User: The target is a MaoC-like domain-containing protein from Dietzia: MSSTQCSEFAERTIELSRQDLLDYARAAGDHNPIHLDDEAARALGLDGVIAHGMLTWARVLAEVADWAGGSHKIVRSEVRFANPVPVPMDGVATIVLSARVKDPDPETGYTTVMLTAKNDGAKIYGKAAVTVKP

The starting minibinder is: MPRTYRFTLSDGEEATLTVANGKGVITLRGITFRFDAEDNTFSMEVPESARNKDIDFAELFAKLAQ

Folding the sequences together gives this model.
């Protein structure tokens, strides 16, 4: 059993719409057409528009913050971006987030959460970890 | 060979960027961000002094892109 329902971190679902991508593009000034235009994305070998990697990670951090008791609990994080997240024109892309919660560091009391995020069954990140204070 | 650049964002916030060999370190709002283009990695370290309010990560990362 690769998943025992993560003894301390219950699985979560993150949804991203095309409107979410538009809002982020405006806020970030990132108008790369692979996030906005299906034909531009397909010209580069993608199935269609994909989410910004940084937007997906921001949404993951929000879920970890909620689990930990607030964004102030987050001490550090790291991620390696691996696979794209296609976002359909109608509806949402779904990211299923699960985690393994490591034992607290005896010197600091900090807990590291090792994250797995999947879109349509495929991992979207390599290493993905967030360290929180008690 | 690392070089550190200091700049002011359009809203008046101060940031620094240190770049060497495809790796970068950005400081914004007291938070340290590290990226590595070779590994496609990104990390964030938040000191206690920057943890006094809720953080909107999407807004923060959008500012980082500016």
């Amino acid at each position: 059993m690769s998943s025992t329902q993560c003894s301390e971190f219950a699985e979560r679902t993150i949804e991203l719409s095309r409107q979410d991508l538009l809002d982020y593009a405006r806020a970030a000034g990132d108008h790369n057409p692979i996030h906005l235009d299906d034909e531009a994305a397909r010209a580069l070998g993608l199935d269609g528009v994909i989410a910004h990697g940084m937007l997906t990670w921001a949404r993951v951090l929000a879920e970890v913050a909620d689990w930990a008791g607030g964004s102030h609990k987050i001490v550090r994080s790291e991620v390696r971006f691996a696979n794209p997240v296609p976002v359909p024109m109608d509806g949402v892309a779904t990211i299923v987030l699960s985690a393994r919660v490591k034992d607290p560091d005896p010197e600091t009391g900090y807990t590291t959460v090792m994250l797995t995020a999947k879109n349509d069954g495929a991992k979207i990140y390599g290493k993905a970890a967030v360290t929180v204070k008690p | 060979m690392p070089r550190t650049y200091r700049f002011t964002l359009s809203d008046g916030e101060e940031a620094t960027l240190t770049v060497a060999n495809g790796k970068g370190v950005i400081t914004l709002r007291g938070i340290t961000f590290r990226f590595d283009a070779e590994d496609n990695t990104f990390s964030m370290e938040v000191p206690e002094s920057a943890r006094n309010k809720d953080i909107d990560f999407a807004e923060l990362f959008a500012k980082l892109a500016q």

Where do they meet?

Reply: The binder's fifth strand, Asn40 to Val46, pairs through backbone hydrogen bonds with the target's strand from Val75 to Phe81. The following binder loop passes target Ser71 and His72, and the binder's helix lies against a largely nonpolar surface that includes target Ala27, Ala28, Met54, Trp57, Ala58 and Leu61. All structures and changes in binding described here are predictions, not measurements.

User: Binder Tyr5, on the first strand, has no lasting contact with the target. Does glutamate in its place make a weaker or stronger partner?

Reply: Stronger, the prediction suggests, so this becomes the working design. Glu5 makes no lasting contact either, so the interface does not explain the gain.

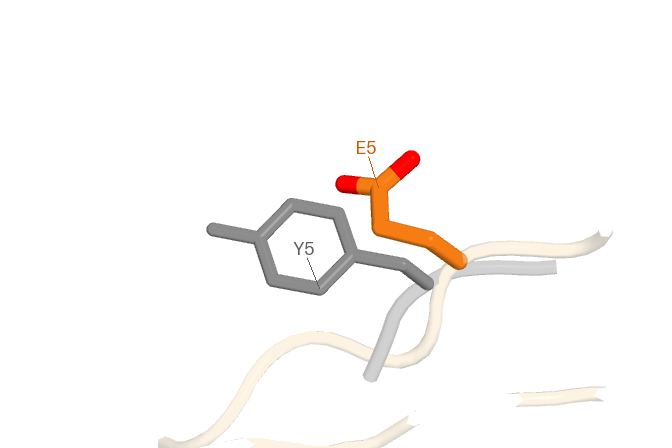
Glutamate in place of binder Tyr5, with the old side chain gray and the new one orange; target residues, blue in close-ups, are too distant to appear. Here and below, any dashes link polar atoms that lie close in one sampled model; the discussion ignores those that don't recur across predictions.

User: Binder loop residue Lys53 grazes target Ser71 and His72, and its neighbor Asp54 grazes Ser71. Would leucine in place of Lys53 and tyrosine in place of Asp54 leave binding unaffected?

Reply: No, predicted binding drops, and the pair is set aside. Both new residues remain peripheral, while binder Arg51 trades its packing against target His72 for a hydrogen bond to target Tyr110. Greasier side chains may unsettle this loop.

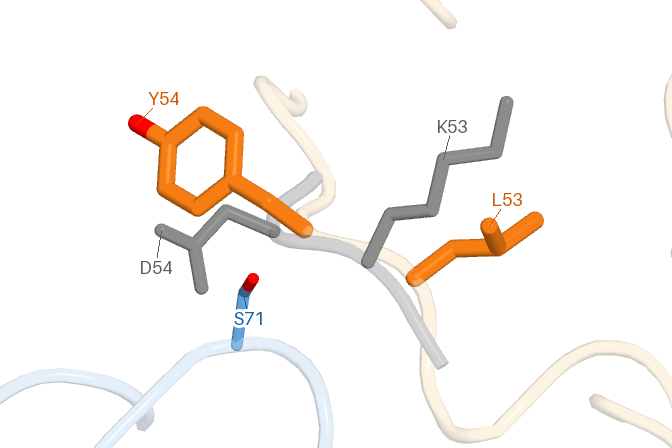
Leucine and tyrosine in place of binder Lys53 and Asp54, beside target Ser71.

User: Glu45 on the binder's pairing strand rests against target Arg76, and Ala65 in its helix against target Ala28. With leucine in place of Glu45 and valine in place of Ala65, is the binder less sticky?

Reply: No, it is modelled as about equally sticky, and the working design stays. Leu45 only brushes target Val75 and Arg76, while Val65 keeps the Ala28 contact. Both positions seem to allow some variation.

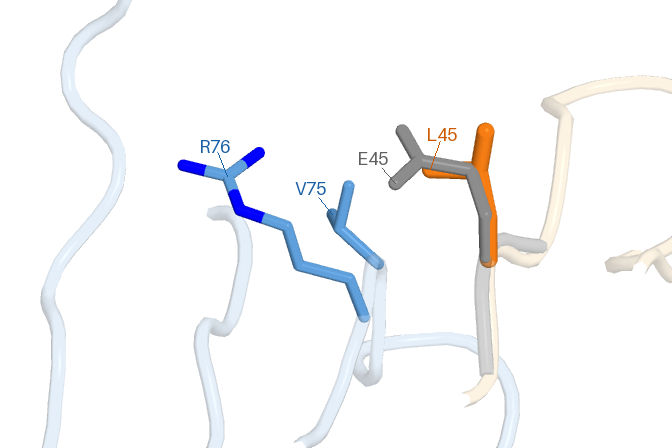
Leucine in place of binder Glu45, with target Val75 and Arg76.

User: Imagine proline in place of binder Glu45, which lies against target Arg76, plus alanine in place of Lys53 and glutamine in place of Asp54, both skimming target Ser71. How would affinity compare?

Reply: Predicted affinity is far lower, and the variant is dropped. It cannot be placed reliably on the target, so its contacts are unknown. Proline is a plausible culprit, since it lacks an amide hydrogen and distorts strands, but its effect is not isolated.

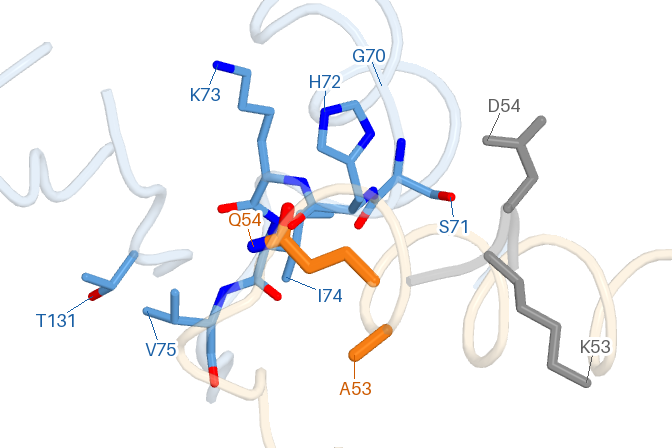
Alanine and glutamine in place of binder Lys53 and Asp54, overlaid on the working design's pose near target Ser71, His72 and Lys73.

User: Binder Asn40 hydrogen-bonds to the backbone of target Phe81 through both backbone and side chain. Binder Arg51 leans on target His72, near the like charge of target Lys133. Good or bad for binding: tyrosine in place of Asn40 with leucine in place of Arg51?

Reply: Bad, by prediction, so the pair is not kept. Tyr40 retains only the backbone pairing, and Leu51 settles against target Val75 and Lys133. Losing the side-chain hydrogen bond may outweigh any relief of charge repulsion.

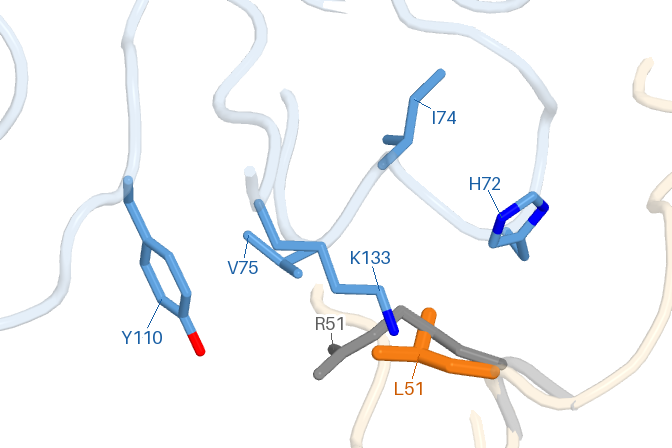
Leucine in place of binder Arg51, with target His72, Val75 and Lys133.

User: In the binder, Met44 pairs with target Ser77, Arg51 meets target His72, and the helix's Phe61 nestles among target Met54, Trp57, Ala58 and Leu61. Do tyrosine, threonine and valine in their respective places make a weaker or stronger partner?

Reply: Much weaker, as computed, and none is retained. Tyr44 keeps the pairing and adds packing against target Ile74 and Ser77, but Thr51 loses steady contact and Val61 reaches only Met54. Binder Phe42, Ile55 and Phe57 also lose contacts. Valine may underfill the nonpolar patch, though all three substitutions could contribute.

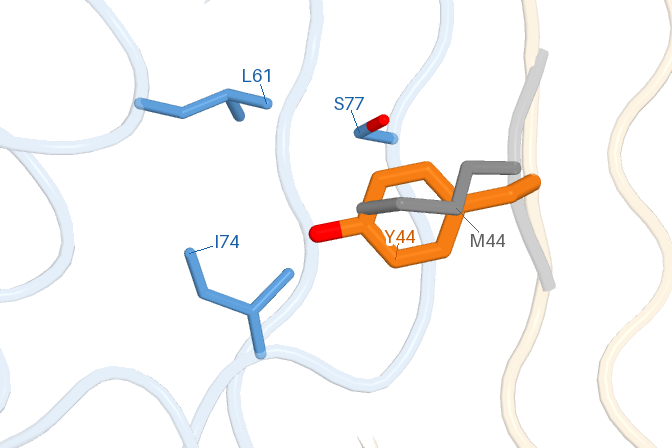
Tyrosine in place of binder Met44, with target Leu61, Ile74 and Ser77.

User: Is it true that asparagine alone in place of binder Phe61, on that same nonpolar patch, would leave binding unaffected?

Reply: No, predicted binding falls sharply, so phenylalanine stays. Asn61 hydrogen-bonds to the backbone of target Met54 and touches target Met54 and Ala58, but no longer Trp57 or Leu61. Binder Phe42 also loses its packing against target Val79. A small polar amide apparently cannot replace a ring that covers so much hydrophobic surface.

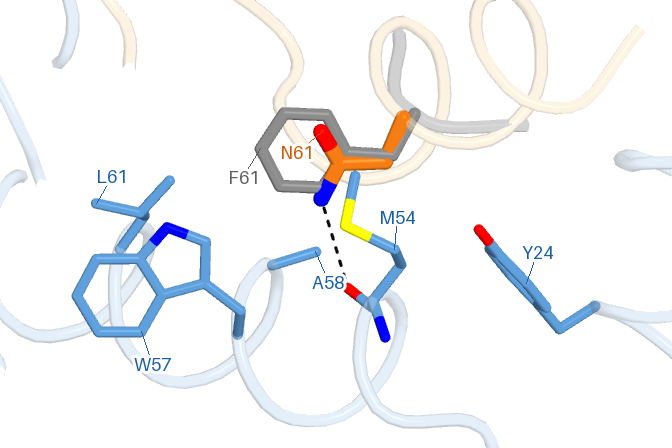
Asparagine in place of binder Phe61, with target Met54, Trp57, Ala58 and Leu61.

User: Binder Phe42 reaches from the strand to target Met54, Trp57 and Val79. Suppose histidine takes its place, with threonine in place of binder Met44, paired with target Ser77, and valine in place of binder Ala65, against target Ala28. Is the binder less sticky?

Reply: Yes, it is predicted to be less sticky, and the variant is discarded. Strand pairing and the Ala28 contact survive, but the His42 side chain meets only Met54, and binder Phe57 loses target Ala58 and Ser71. The smaller, more polar ring probably suits this greasy surface less well, although the accompanying substitutions may matter.

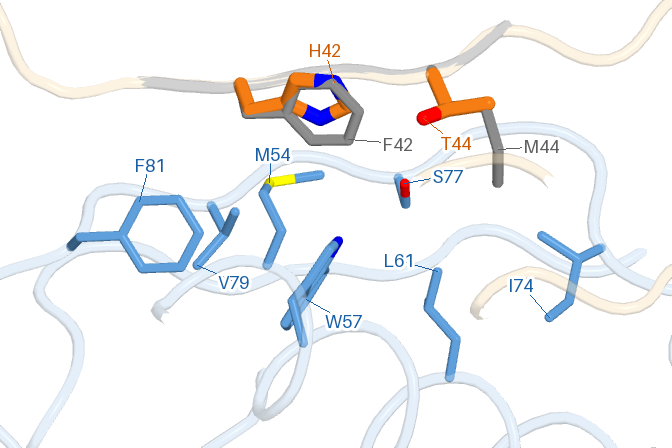
Histidine and threonine in place of binder Phe42 and Met44, with target Met54, Trp57, Ser77 and Val79.

User: Picture tyrosine in place of binder Glu45, next to target Arg76, and serine in place of binder Ala62, which faces target Ala27 and Ala28 from the helix. How would affinity compare?

Reply: Computed affinity is roughly unchanged, so the working design stands. Tyr45 lies against target Val75, which binder Val46 stops packing against. Ser62 keeps both alanine contacts and adds target Tyr24, presumably because it is small enough to fit.

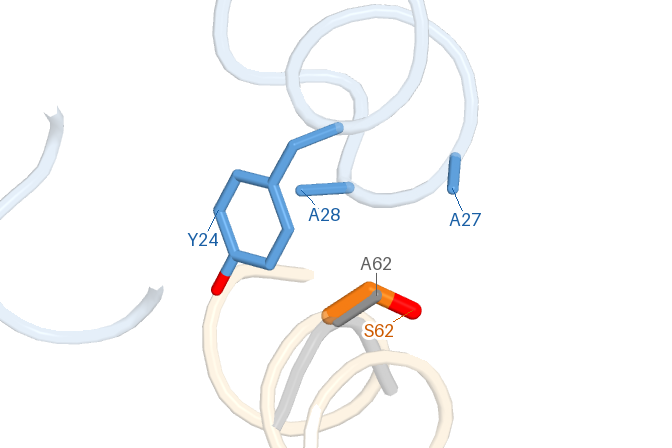
Serine in place of binder Ala62, with target Tyr24, Ala27 and Ala28.

User: Good or bad for binding: arginine in place of binder Ala62, facing those same target alanines?

Reply: Very bad, according to the prediction, so alanine remains. Arg62 touches the same target residues as serine does, but binder Gln66 loses its hydrogen bond to target Ala27, and the binder loop's contacts rearrange. The likely reason is that a long, charged side chain fits poorly where the helices approach closely.

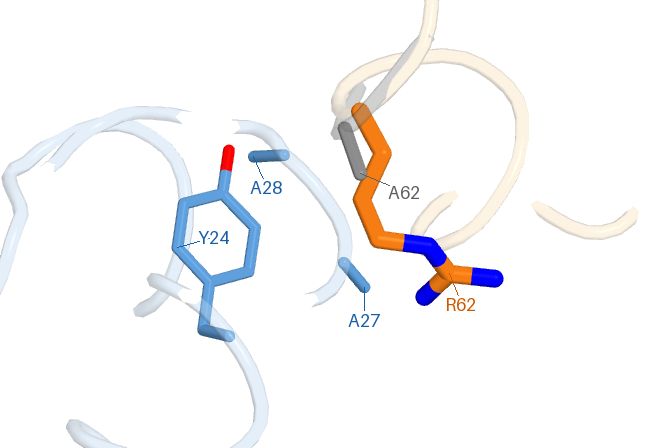
Arginine in place of binder Ala62, with target Tyr24, Ala27 and Ala28.

User: Binder Asn40 bonds to target Phe81, Glu45 touches target Arg76, and Phe61 covers the patch around target Met54. Do histidine, aspartate and leucine in their respective places give a weaker or stronger partner?

Reply: Weaker, the model indicates, and these are left behind. Asp45 forms a salt bridge with Arg76, but His40 lacks the side-chain hydrogen bond, and the new leucine reaches only target Trp57 and Ala58. Either loss could outweigh the charge pairing.

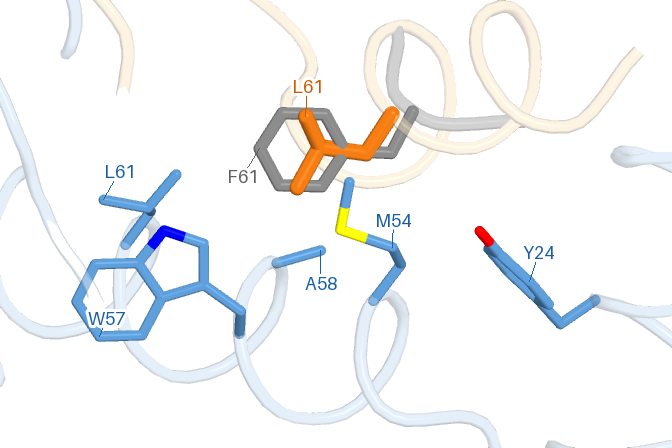
Leucine in place of binder Phe61, with target Met54, Trp57, Ala58 and Leu61.

User: Would binding be unaffected by arginine in place of binder Glu45, against target Arg76, and glutamine in place of binder Asp54, grazing target Ser71?

Reply: Yes, essentially unaffected in the prediction, and neither is adopted. Arg45 only skims target Val75 and Arg76, while Gln54 hydrogen-bonds to Ser71. Charge at position 45 may matter little, or the two effects may cancel.

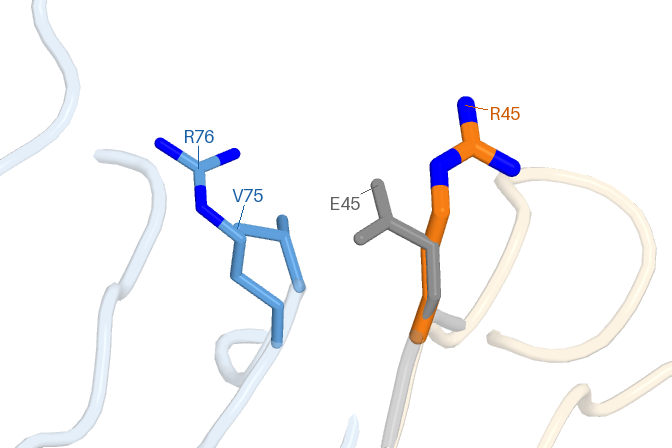
Arginine in place of binder Glu45, with target Val75 and Arg76.

User: Binder Arg51 sits by target His72 and Lys133, Asn52 has no stable contact, and the helix's Phe57 meets target Ala58, Leu61, Ser71 and Ile74. With leucine, glutamine and tyrosine in their respective places, does the binder become less sticky?

Reply: No, it is predicted to be stickier, and all three join the working design. Leu51 lies against His72 and Lys133, Gln52 makes backbone hydrogen bonds with Ser71 and His72, and Tyr57 exchanges target Ile74 for target Ala62. Binder Glu48 gains a salt bridge to Lys133, binder Lys53 rests on His72, and the backbone of binder Asp54 bonds to Ser71. Removing a repelling charge may help the loop settle, but Leu51 also appears in the poorer Tyr40 variant, so the credit belongs to the combination.

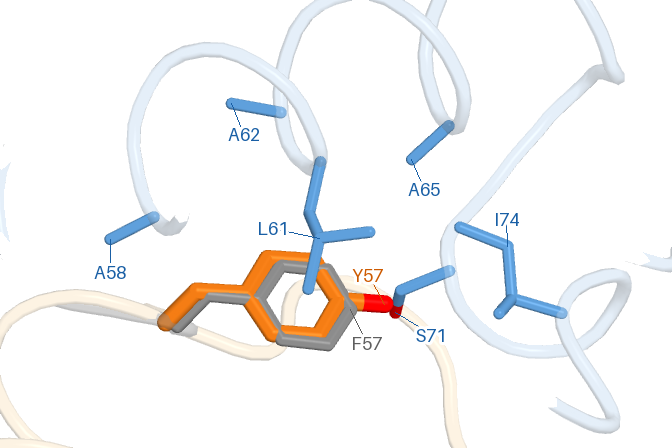
Tyrosine in place of binder Phe57, with target Ala58, Leu61, Ala62, Ser71 and Ile74.

User: Imagine serine in place of binder Leu17, on the second strand without steady target contact, and asparagine in place of binder Gln66, which hydrogen-bonds to the backbone of target Ala27. How would affinity compare?

Reply: Expected affinity is higher, and both are carried forward. Ser17 still has no steady contact, and Asn66 gives up the hydrogen bond and merely brushes target Ala28. The contacts do not account for this improvement.

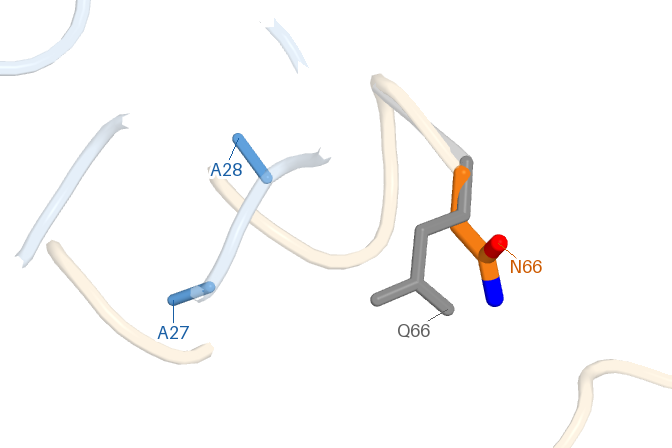
Asparagine in place of binder Gln66, with target Ala27 and Ala28.

User: Binder Leu51 now touches target His72 and Lys133, while Phe61 still covers target Met54, Trp57, Ala58 and Leu61. Good or bad: phenylalanine in place of Leu51 with tyrosine in place of Phe61?

Reply: Very bad for predicted binding, so neither is kept. Phe51 moves from His72 to target Val75 while still touching Lys133, and binder Glu48 loses its salt bridge. Tyr61 keeps the same neighbors. Burying its hydroxyl may be costly, or the bulkier residue 51 may disturb the loop; this variant cannot separate the two.

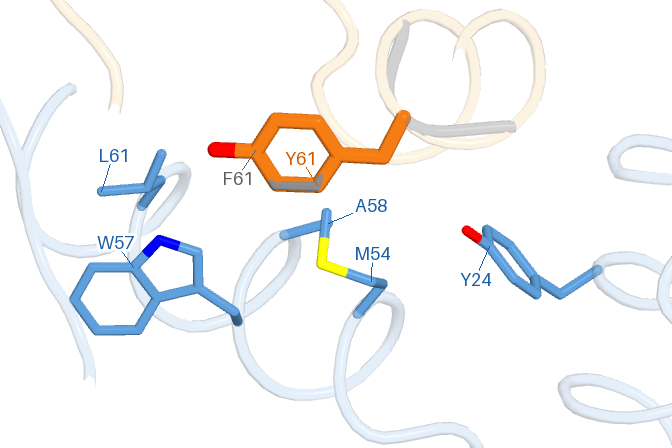
Tyrosine in place of binder Phe61, with target Met54, Trp57, Ala58 and Leu61.

User: Binder Lys53 rests on target His72, and binder Tyr57 on target Ala58, Leu61, Ala62 and Ser71. Do proline in place of Lys53 and phenylalanine in place of Tyr57 make a weaker or stronger partner?

Reply: Apparently neither, as modelled, so the working design is unchanged. Pro53 only grazes Ser71 and His72, and Phe57 swaps target Ala62 for Ile74. This suggests that the hydroxyl at position 57 is dispensable.

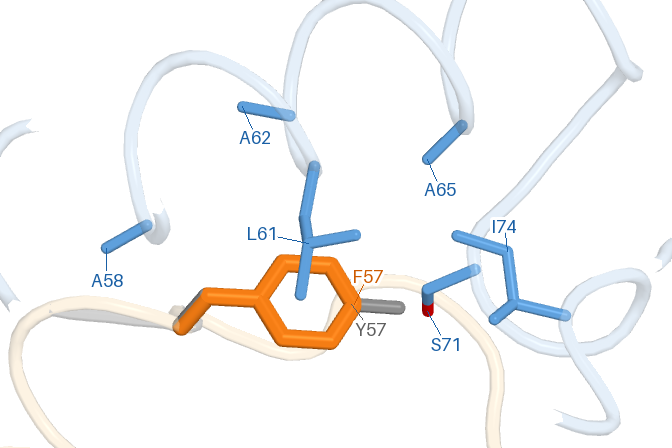
Phenylalanine in place of binder Tyr57, with target Ala58, Leu61, Ala62, Ser71 and Ile74.

User: Which design comes out best overall?

Reply: The one carrying Glu5, Ser17, Leu51, Gln52, Tyr57 and Asn66, which is predicted to be far better than the start and has a confidently modelled interface. Its sequence is: MPRTERFTLSDGEEATSTVANGKGVITLRGITFRFDAEDNTFSMEVPESALQKDIDYAELFAKLAN

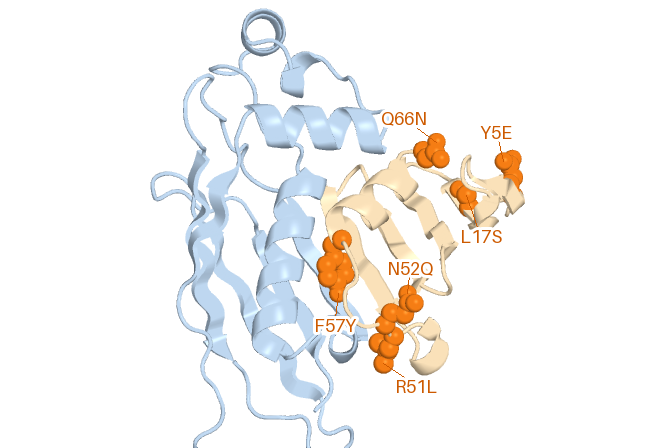
The whole final complex, with the target pale blue, the binder pale orange and the substituted side chains as orange spheres.

User: What does this target want from a binder?

Reply: The predictions favor a strand paired along target Val75 to Phe81, with asparagine at binder position 40 to add a side-chain hydrogen bond. They favor phenylalanines at binder positions 42 and 61 over the patch around target Met54 and Trp57, with the clearest evidence for 61. Binder position 57 appears to accept phenylalanine or tyrosine, and 62 needs a small side chain opposite target Ala27 and Ala28. The favored loop carries Leu51 and Gln52 along target Ser71 and His72, with binder Glu48 paired to target Lys133.

They argue against a small polar residue at binder position 61 and a bulky charged one at 62. Less certainly, because these come with other substitutions, they disfavor valine, leucine or tyrosine at 61, histidine at 42, phenylalanine at 51, greasy residues at 53 and 54, and proline at the otherwise tolerant position 45.